# A helical minibinder against CheW

The starting design is a 66-residue, three-helix minibinder that lies against strands and loops of the chemotaxis protein CheW from Luteibacter pinisoli. Helices 1 and 2 face the target, and the loop leading into helix 3 meets its N-terminal segment.

Target: MAGTGTWPVSDSKREGRDLWLGFSLKGQRYAVSLAAVREVIRPGDITPVPGAPTDVLGIVNLRGQIVPVLDGRRRFGLDGQVAVEELDAQRVIVFDDSGTTVGLRIDVIGDMLQFDPAEVSPPPPGRAERRDDPVSGVIARDDGFIALVDVPRLCRA

Starting binder: MSEEEEEREERYRRLMRIFLELLSAEFNKYVENGDKEAYKKFKYFLRKFNEIEDEDDLEKLVKEFQ

A model of the two together, with the target as the first chain:
Amino acid sequence: MAGTGTWPVSDSKREGRDLWLGFSLKGQRYAVSLAAVREVIRPGDITPVPGAPTDVLGIVNLRGQIVPVLDGRRRFGLDGQVAVEELDAQRVIVFDDSGTTVGLRIDVIGDMLQFDPAEVSPPPPGRAERRDDPVSGVIARDDGFIALVDVPRLCRA
Amino acid sequence: MSEEEEEREERYRRLMRIFLELLSAEFNKYVENGDKEAYKKFKYFLRKFNEIEDEDDLEKLVKEFQ
């Protein structure tokens, strides 16, 4: 059975029950469905893999499972190095999606949030160069936009 | 929307605000301090949230959290 509860309220509230984890990359805000989040770890144990694509930092060993870890800044098309004072805040979010496990190194973990699906706008037409851009939508907030991340797209890079 | 639907939505919003505050507090303990017990609590309540069926279930879950 699906793990989502069914409310006696209108069907429009079903999608609004999803909880999201906010995070940032280079000051830009993103969110990913909590349903896909397995755990969050510090990035200290990533083993580089010779010949890997530039957006792959390497692998980690999570209790015997080998998990590839993506560089969030590169995966989302952002330039720039992380400042030395920002390194301690970095984390790796580990995702599970349909039997696939992938890590994503991000700059800062943000707040948890919920939003009405009606608030979601399509991503801007020139958002990313790649067809596999993981951003599936945006929502507006008082202090800017939050880009919504589609974990299946992220995992198929 | 009926008055009954509006009342359910208001109750849901109130309970969700409280639940999100409680979840965020546990997650922040884990992220900031490596508090593994806070992480276990966070995962438990997140899993239970995915299992609730109505606002009464959510209220019970919030009370258990507190």

The structures and binding outcomes are computed predictions, untested by experiment. Each mutant is built on, and compared with, the best design so far, called the reference.

## The loop and the helix faces

With D54→T in place, the target is predicted to be engaged better than by the starting design. The loop aspartate rests on target W7, whereas threonine has no persistent contact here, and binder V31 gains packing on target V40. These contacts do not clearly explain the gain. T54 is carried forward.

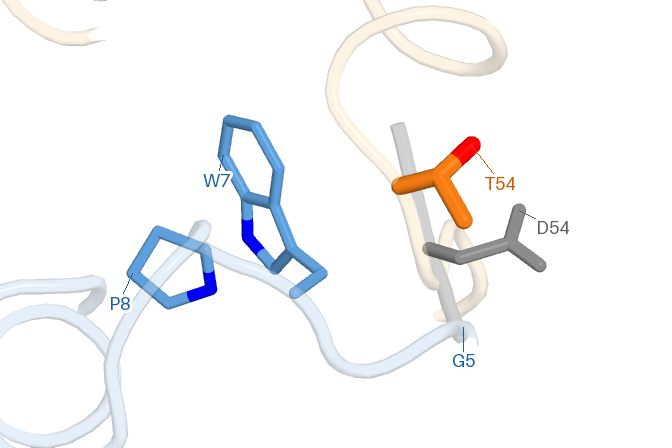
D54→T beside target G5, W7 and P8, with the old side chain gray, the new one orange and target residues blue. Each close-up shows one of several predicted models, with close polar atoms joined by dashes; the discussion ignores those that don't recur across predictions.

For this binder, F19→Y is predicted to hinder binding severely. On helix 1, the phenylalanine only grazes target L19, yet adding a hydroxyl leaves the binder without a reliable placement. The ring may serve the binder's own core, where a polar group would be costly. F19 stays.

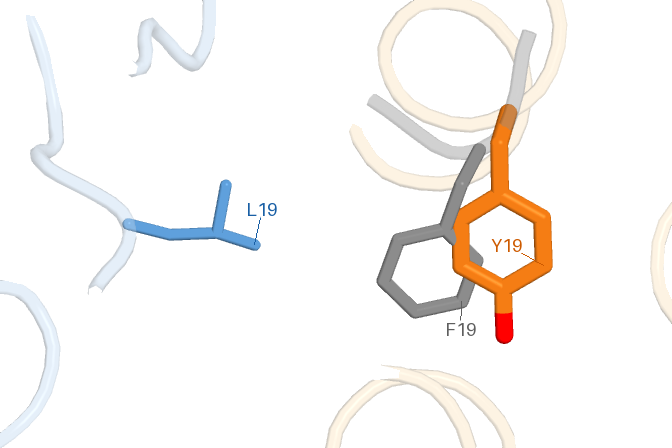
F19→Y beside target L19.

Carrying L46→Y, the binder is greatly improved in predicted binding. The helix 2 leucine packs on target L34. Tyrosine keeps that contact, reaches target L19 and hydrogen-bonds to the backbone of target A35. The site seems to suit a broad ring with a polar tip, and this mutant becomes the reference.

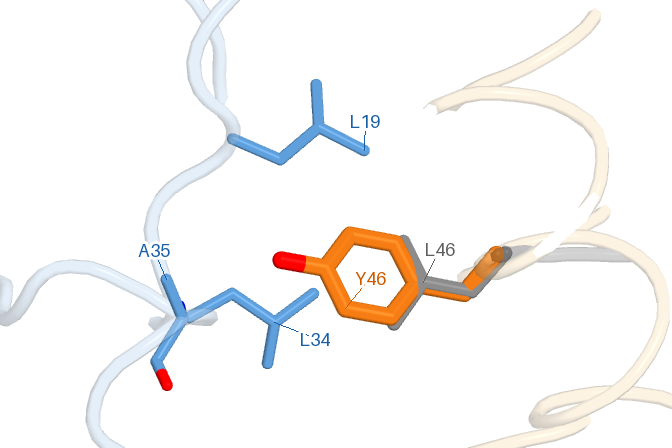
L46→Y with target L19, L34 and A35.

With F27→H and N50→R together, modelled engagement is far worse than the reference's. F27, on helix 1, sits against target L21, V40, I109 and M112, while N50 makes a backbone hydrogen bond to target R17. The mutant finds no dependable binding position. It cannot apportion blame between the edits, and both are dropped.

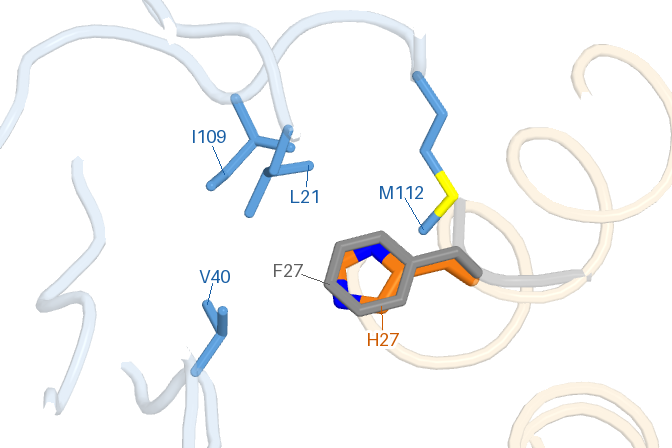
F27→H, laid onto the earlier design's pose, with target L21, V40, I109 and M112.

F42→I helps predicted binding. The helix 2 phenylalanine packs on target L34 and M112, which isoleucine only brushes. Elsewhere, binder E32 gains a salt bridge to target R91, and binder Y46 adds a hydrogen bond to target D18 and packing on A35, though binder L20 leaves target L19. The smaller side chain may let its neighbours settle more favorably. I42 joins the reference.

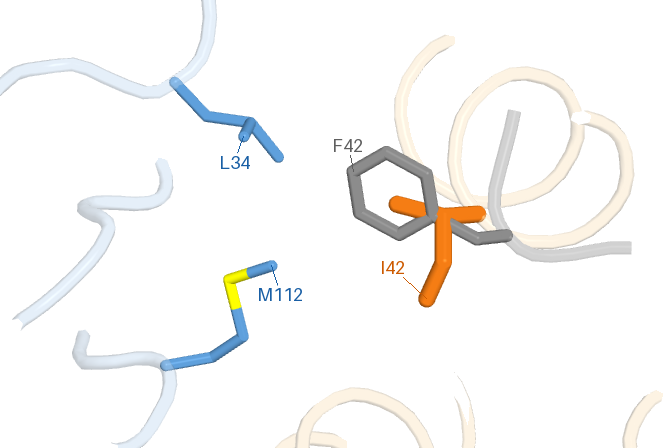
F42→I with target L34 and M112.

## Helix 1 along the target's strands

Carrying L20→K, the binder is severely impaired in predicted binding. Leucine lies against target M112, L113 and Q114, and with lysine no credible arrangement of the complex emerges. A charge is probably hard to accommodate on this largely nonpolar patch. L20 is retained.

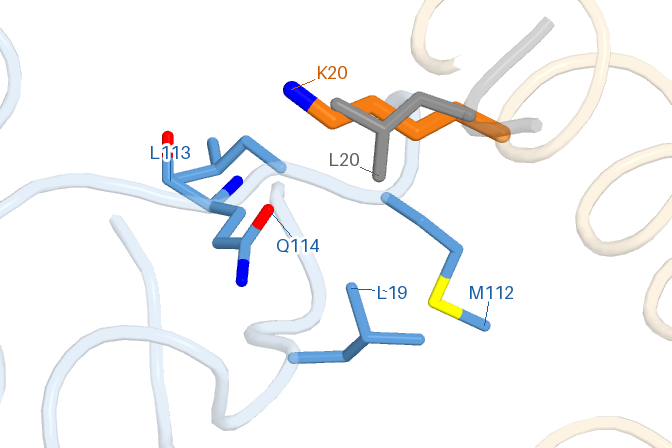
L20→K with target L19, M112, L113 and Q114.

With F27→H alone, the target is predicted to be engaged far worse than by the reference. The ring's packing on target L21, V40, I109 and M112 gives way to an uncertain placement. Histidine, smaller and more polar, likely makes a poor partner for this hydrophobic cluster. It does the damage without an edit at position 50 and is discarded.

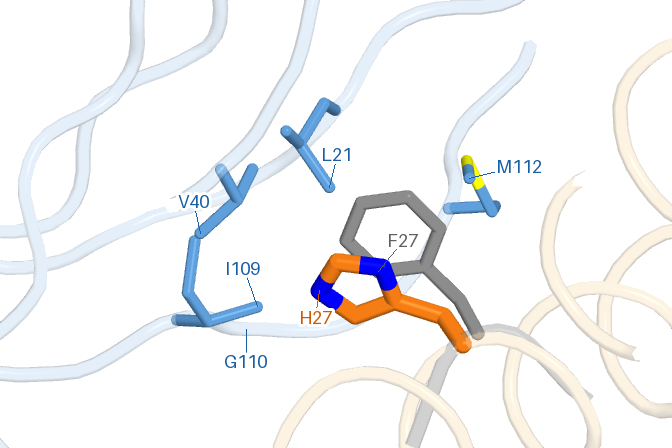
F27→H, laid onto the earlier design's pose, with target L21, V40, I109, G110 and M112.

F27→Y strongly hinders modelled binding. Tyrosine keeps target L21, V40 and M112 but loses I109. Binder L23 also loses target M112, and binder E55 loses target P8. Aromaticity is apparently not enough, since both polar rings fare badly here. F27 stays.

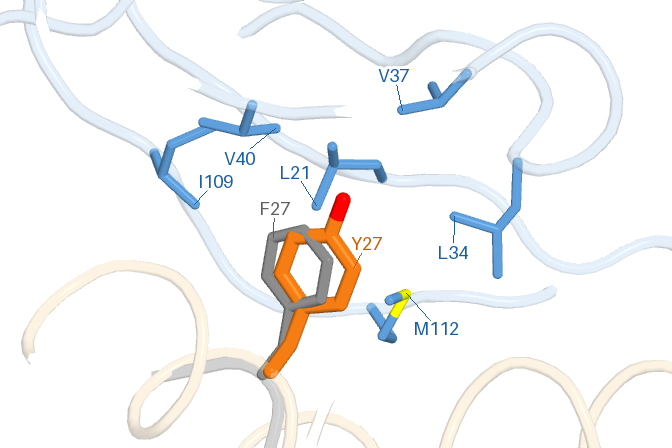
F27→Y with target L21, L34, V37, V40, I109 and M112.

Carrying F19→N, the binder falls far below the reference in predicted binding. Phenylalanine's glancing touch on target L19 disappears, which seems too little to explain the drop. As with tyrosine, added polarity may disturb the packing between the binder's helices. The reference is unchanged.

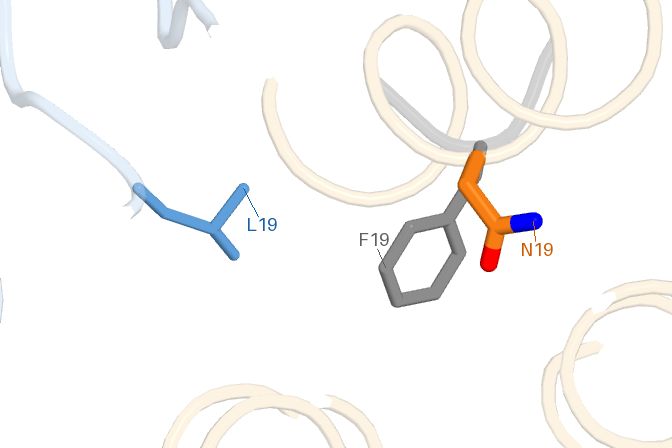
F19→N beside target L19.

With V31→Y in place, computed engagement is far worse. Valine, near the end of helix 1, packs on target V40, R91 and I109 and makes a backbone hydrogen bond to R91. Tyrosine keeps all but the V40 contact, while binder E55 loses target P8. The ring may be too bulky to nestle as valine does, and it is not kept.

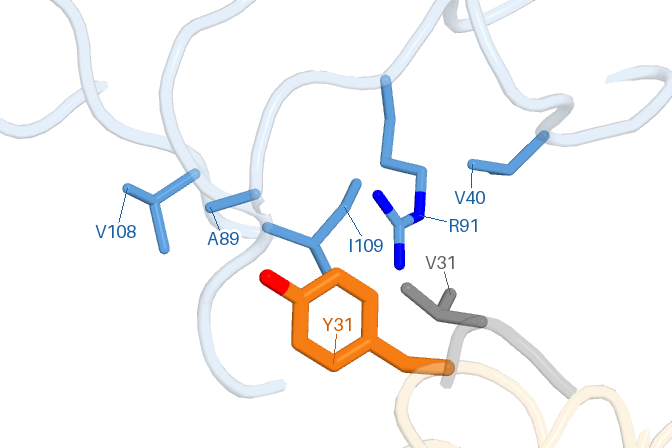
V31→Y with target V40, A89, R91, V108 and I109.

Combining F27→H and N50→R on the present reference is predicted to hinder binding severely. The binder adopts a different pose. H27 leaves the hydrophobic cluster for target L19, L34 and A35, while R50 trades asparagine's faint contact with target R17 for I109, G110 and a salt bridge to D111. The new contacts apparently cannot replace the original fit, so both edits are set aside.

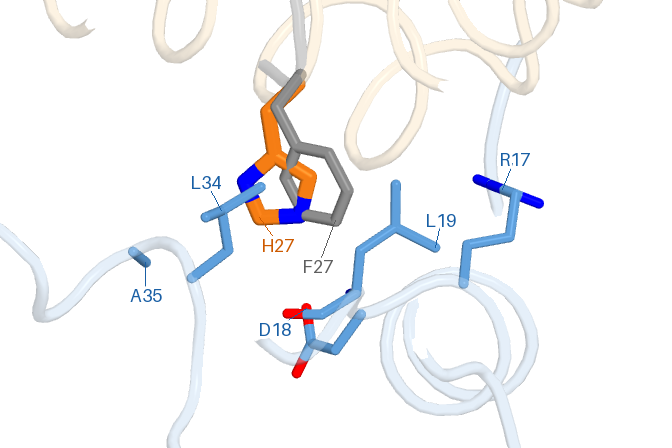
F27→H, with the old binder laid onto the new pose, beside target R17, D18, L19, L34 and A35.

## Helix 2 beside target R17 and L19

Carrying F49→I, the binder is heavily impaired in predicted binding. Phenylalanine packs on target R17 and L19, which isoleucine scarcely reaches. Binder M16, I52 and E55 also lose target Q114, W7 and P8, respectively. A short, branched side chain seems unable to support this end of the interface. F49 remains.

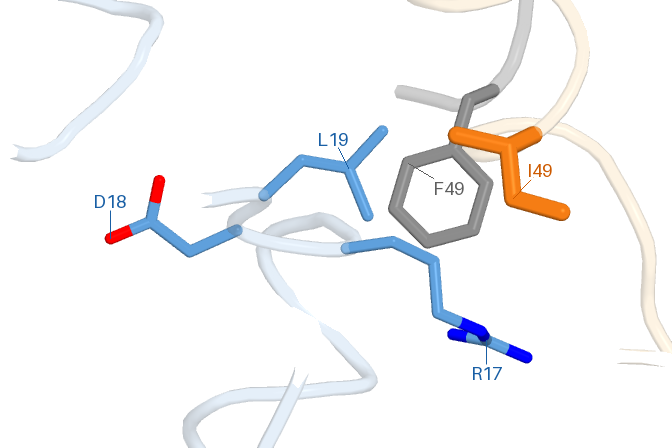
F49→I with target R17, D18 and L19.

With F49→M in place, the target is predicted to be engaged far worse than by the reference. Methionine holds target L19 but loses R17, and binder E55 parts from target P8. Hydrophobicity alone seems insufficient, perhaps because a flat ring lies better against arginine. Methionine is dropped.

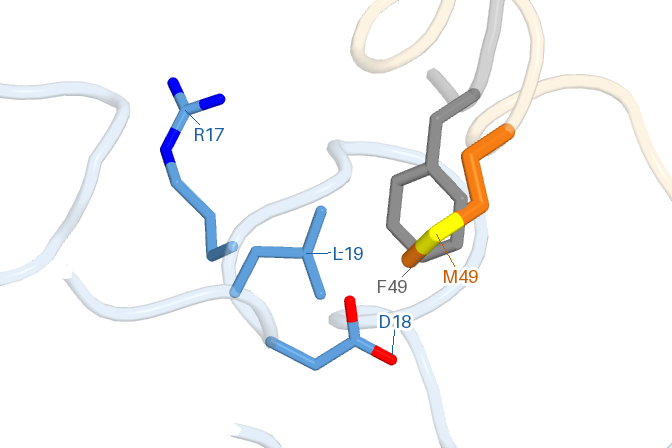
F49→M with target R17, D18 and L19.

F49→Y is roughly binding-neutral in the prediction. Tyrosine preserves the packing on target R17 and L19 and adds hydrogen bonds to R17 and Q114. Meanwhile, binder L20 loses target Q114, and binder Y46 loses its bond to target D18. Gains and losses may cancel, and the result supports a need for the ring. The reference keeps F49.

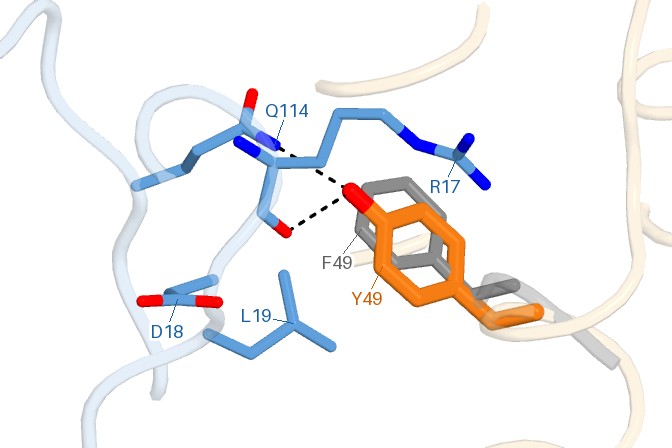
F49→Y with target R17, D18, L19 and Q114.

## Around target D111, R91 and M112

Carrying N28→R and N50→R, the binder is improved in predicted binding. On helix 1, N28 has no lasting target contact, whereas R28 forms a salt bridge with target D111. R50, like the asparagine, only skims target R17, and binder I52 loses target W7. The salt bridge is a plausible cause, but neither edit is tested alone. Both enter the reference.

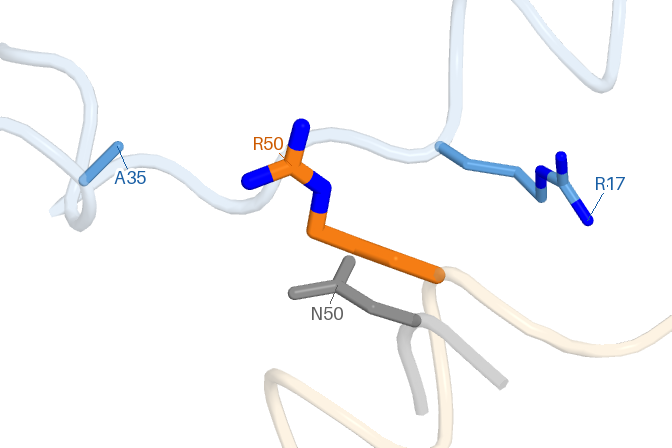
N50→R beside target R17 and A35.

With V31→Q in place, modelled engagement is far worse. Glutamine retains the backbone bond to target R91 and the contact with I109, but exchanges valine's packing on R91 for another hydrogen bond. Together with the tyrosine result, this suggests a site suited to a compact, nonpolar side chain. V31 stays.

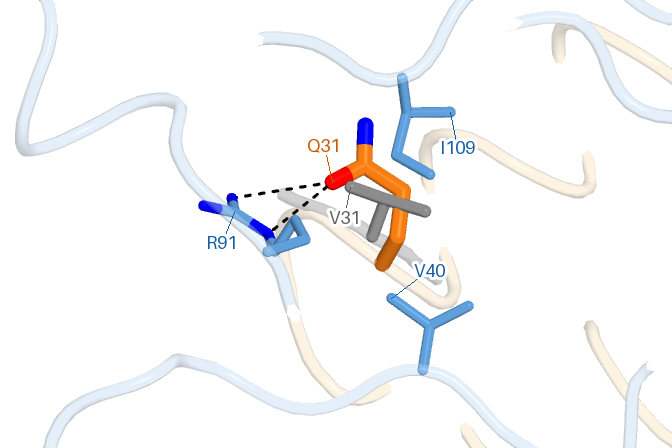
V31→Q with target V40, R91 and I109.

On this reference, L20→K is predicted to hinder binding severely. Lysine keeps target L113 and reaches L19, but gives up M112 and Q114. Binder F19 and I52 gain target L19 and W7, respectively, while binder L23 loses target M112 and binder Y39 loses packing on target R38. Again, a charge seems to unsettle this patch, and leucine is kept.

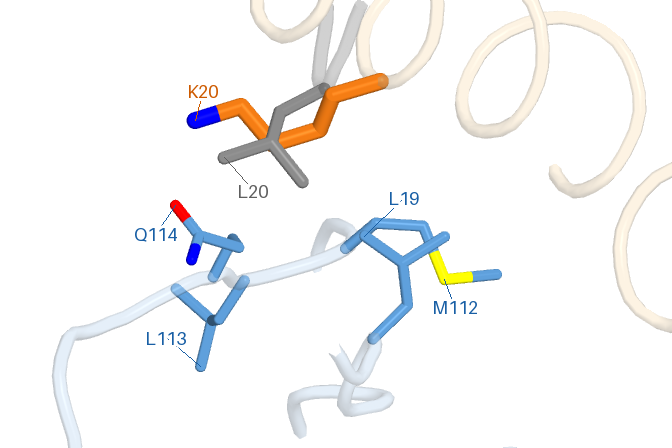
L20→K with target L19, M112, L113 and Q114.

## What the target wants

The best design carries N28→R, F42→I, L46→Y, N50→R and D54→T, and its predicted binding is far better than the starting design's.

Final binder: MSEEEEEREERYRRLMRIFLELLSAEFRKYVENGDKEAYKKIKYFYRKFREIETEDDLEKLVKEFQ

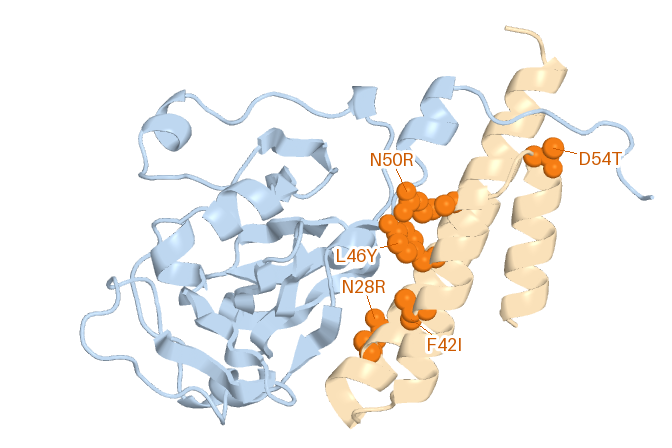
The final complex, with the target pale blue, the binder pale orange and side chains that differ from the start as orange spheres.

The predictions favor a nonpolar face on helix 1: F27 against target L21, V40, I109 and M112, flanked by L20 and a compact V31. F19 is also favored, probably to support the fold.

On helix 2, they favor tyrosine at 46, spanning target L19, L34 and A35, and an aromatic ring at 49 against target R17 and L19. Isoleucine is preferred to phenylalanine at 42, and threonine to aspartate at 54 in the loop. Arginines at 28 and 50 are favored as a pair, with R28 meeting target D111.

The predictions argue against polar side chains at 19 and 27, lysine at 20, larger polar residues at 31 and loss of the ring at 49, even when the replacement offers a new hydrogen bond.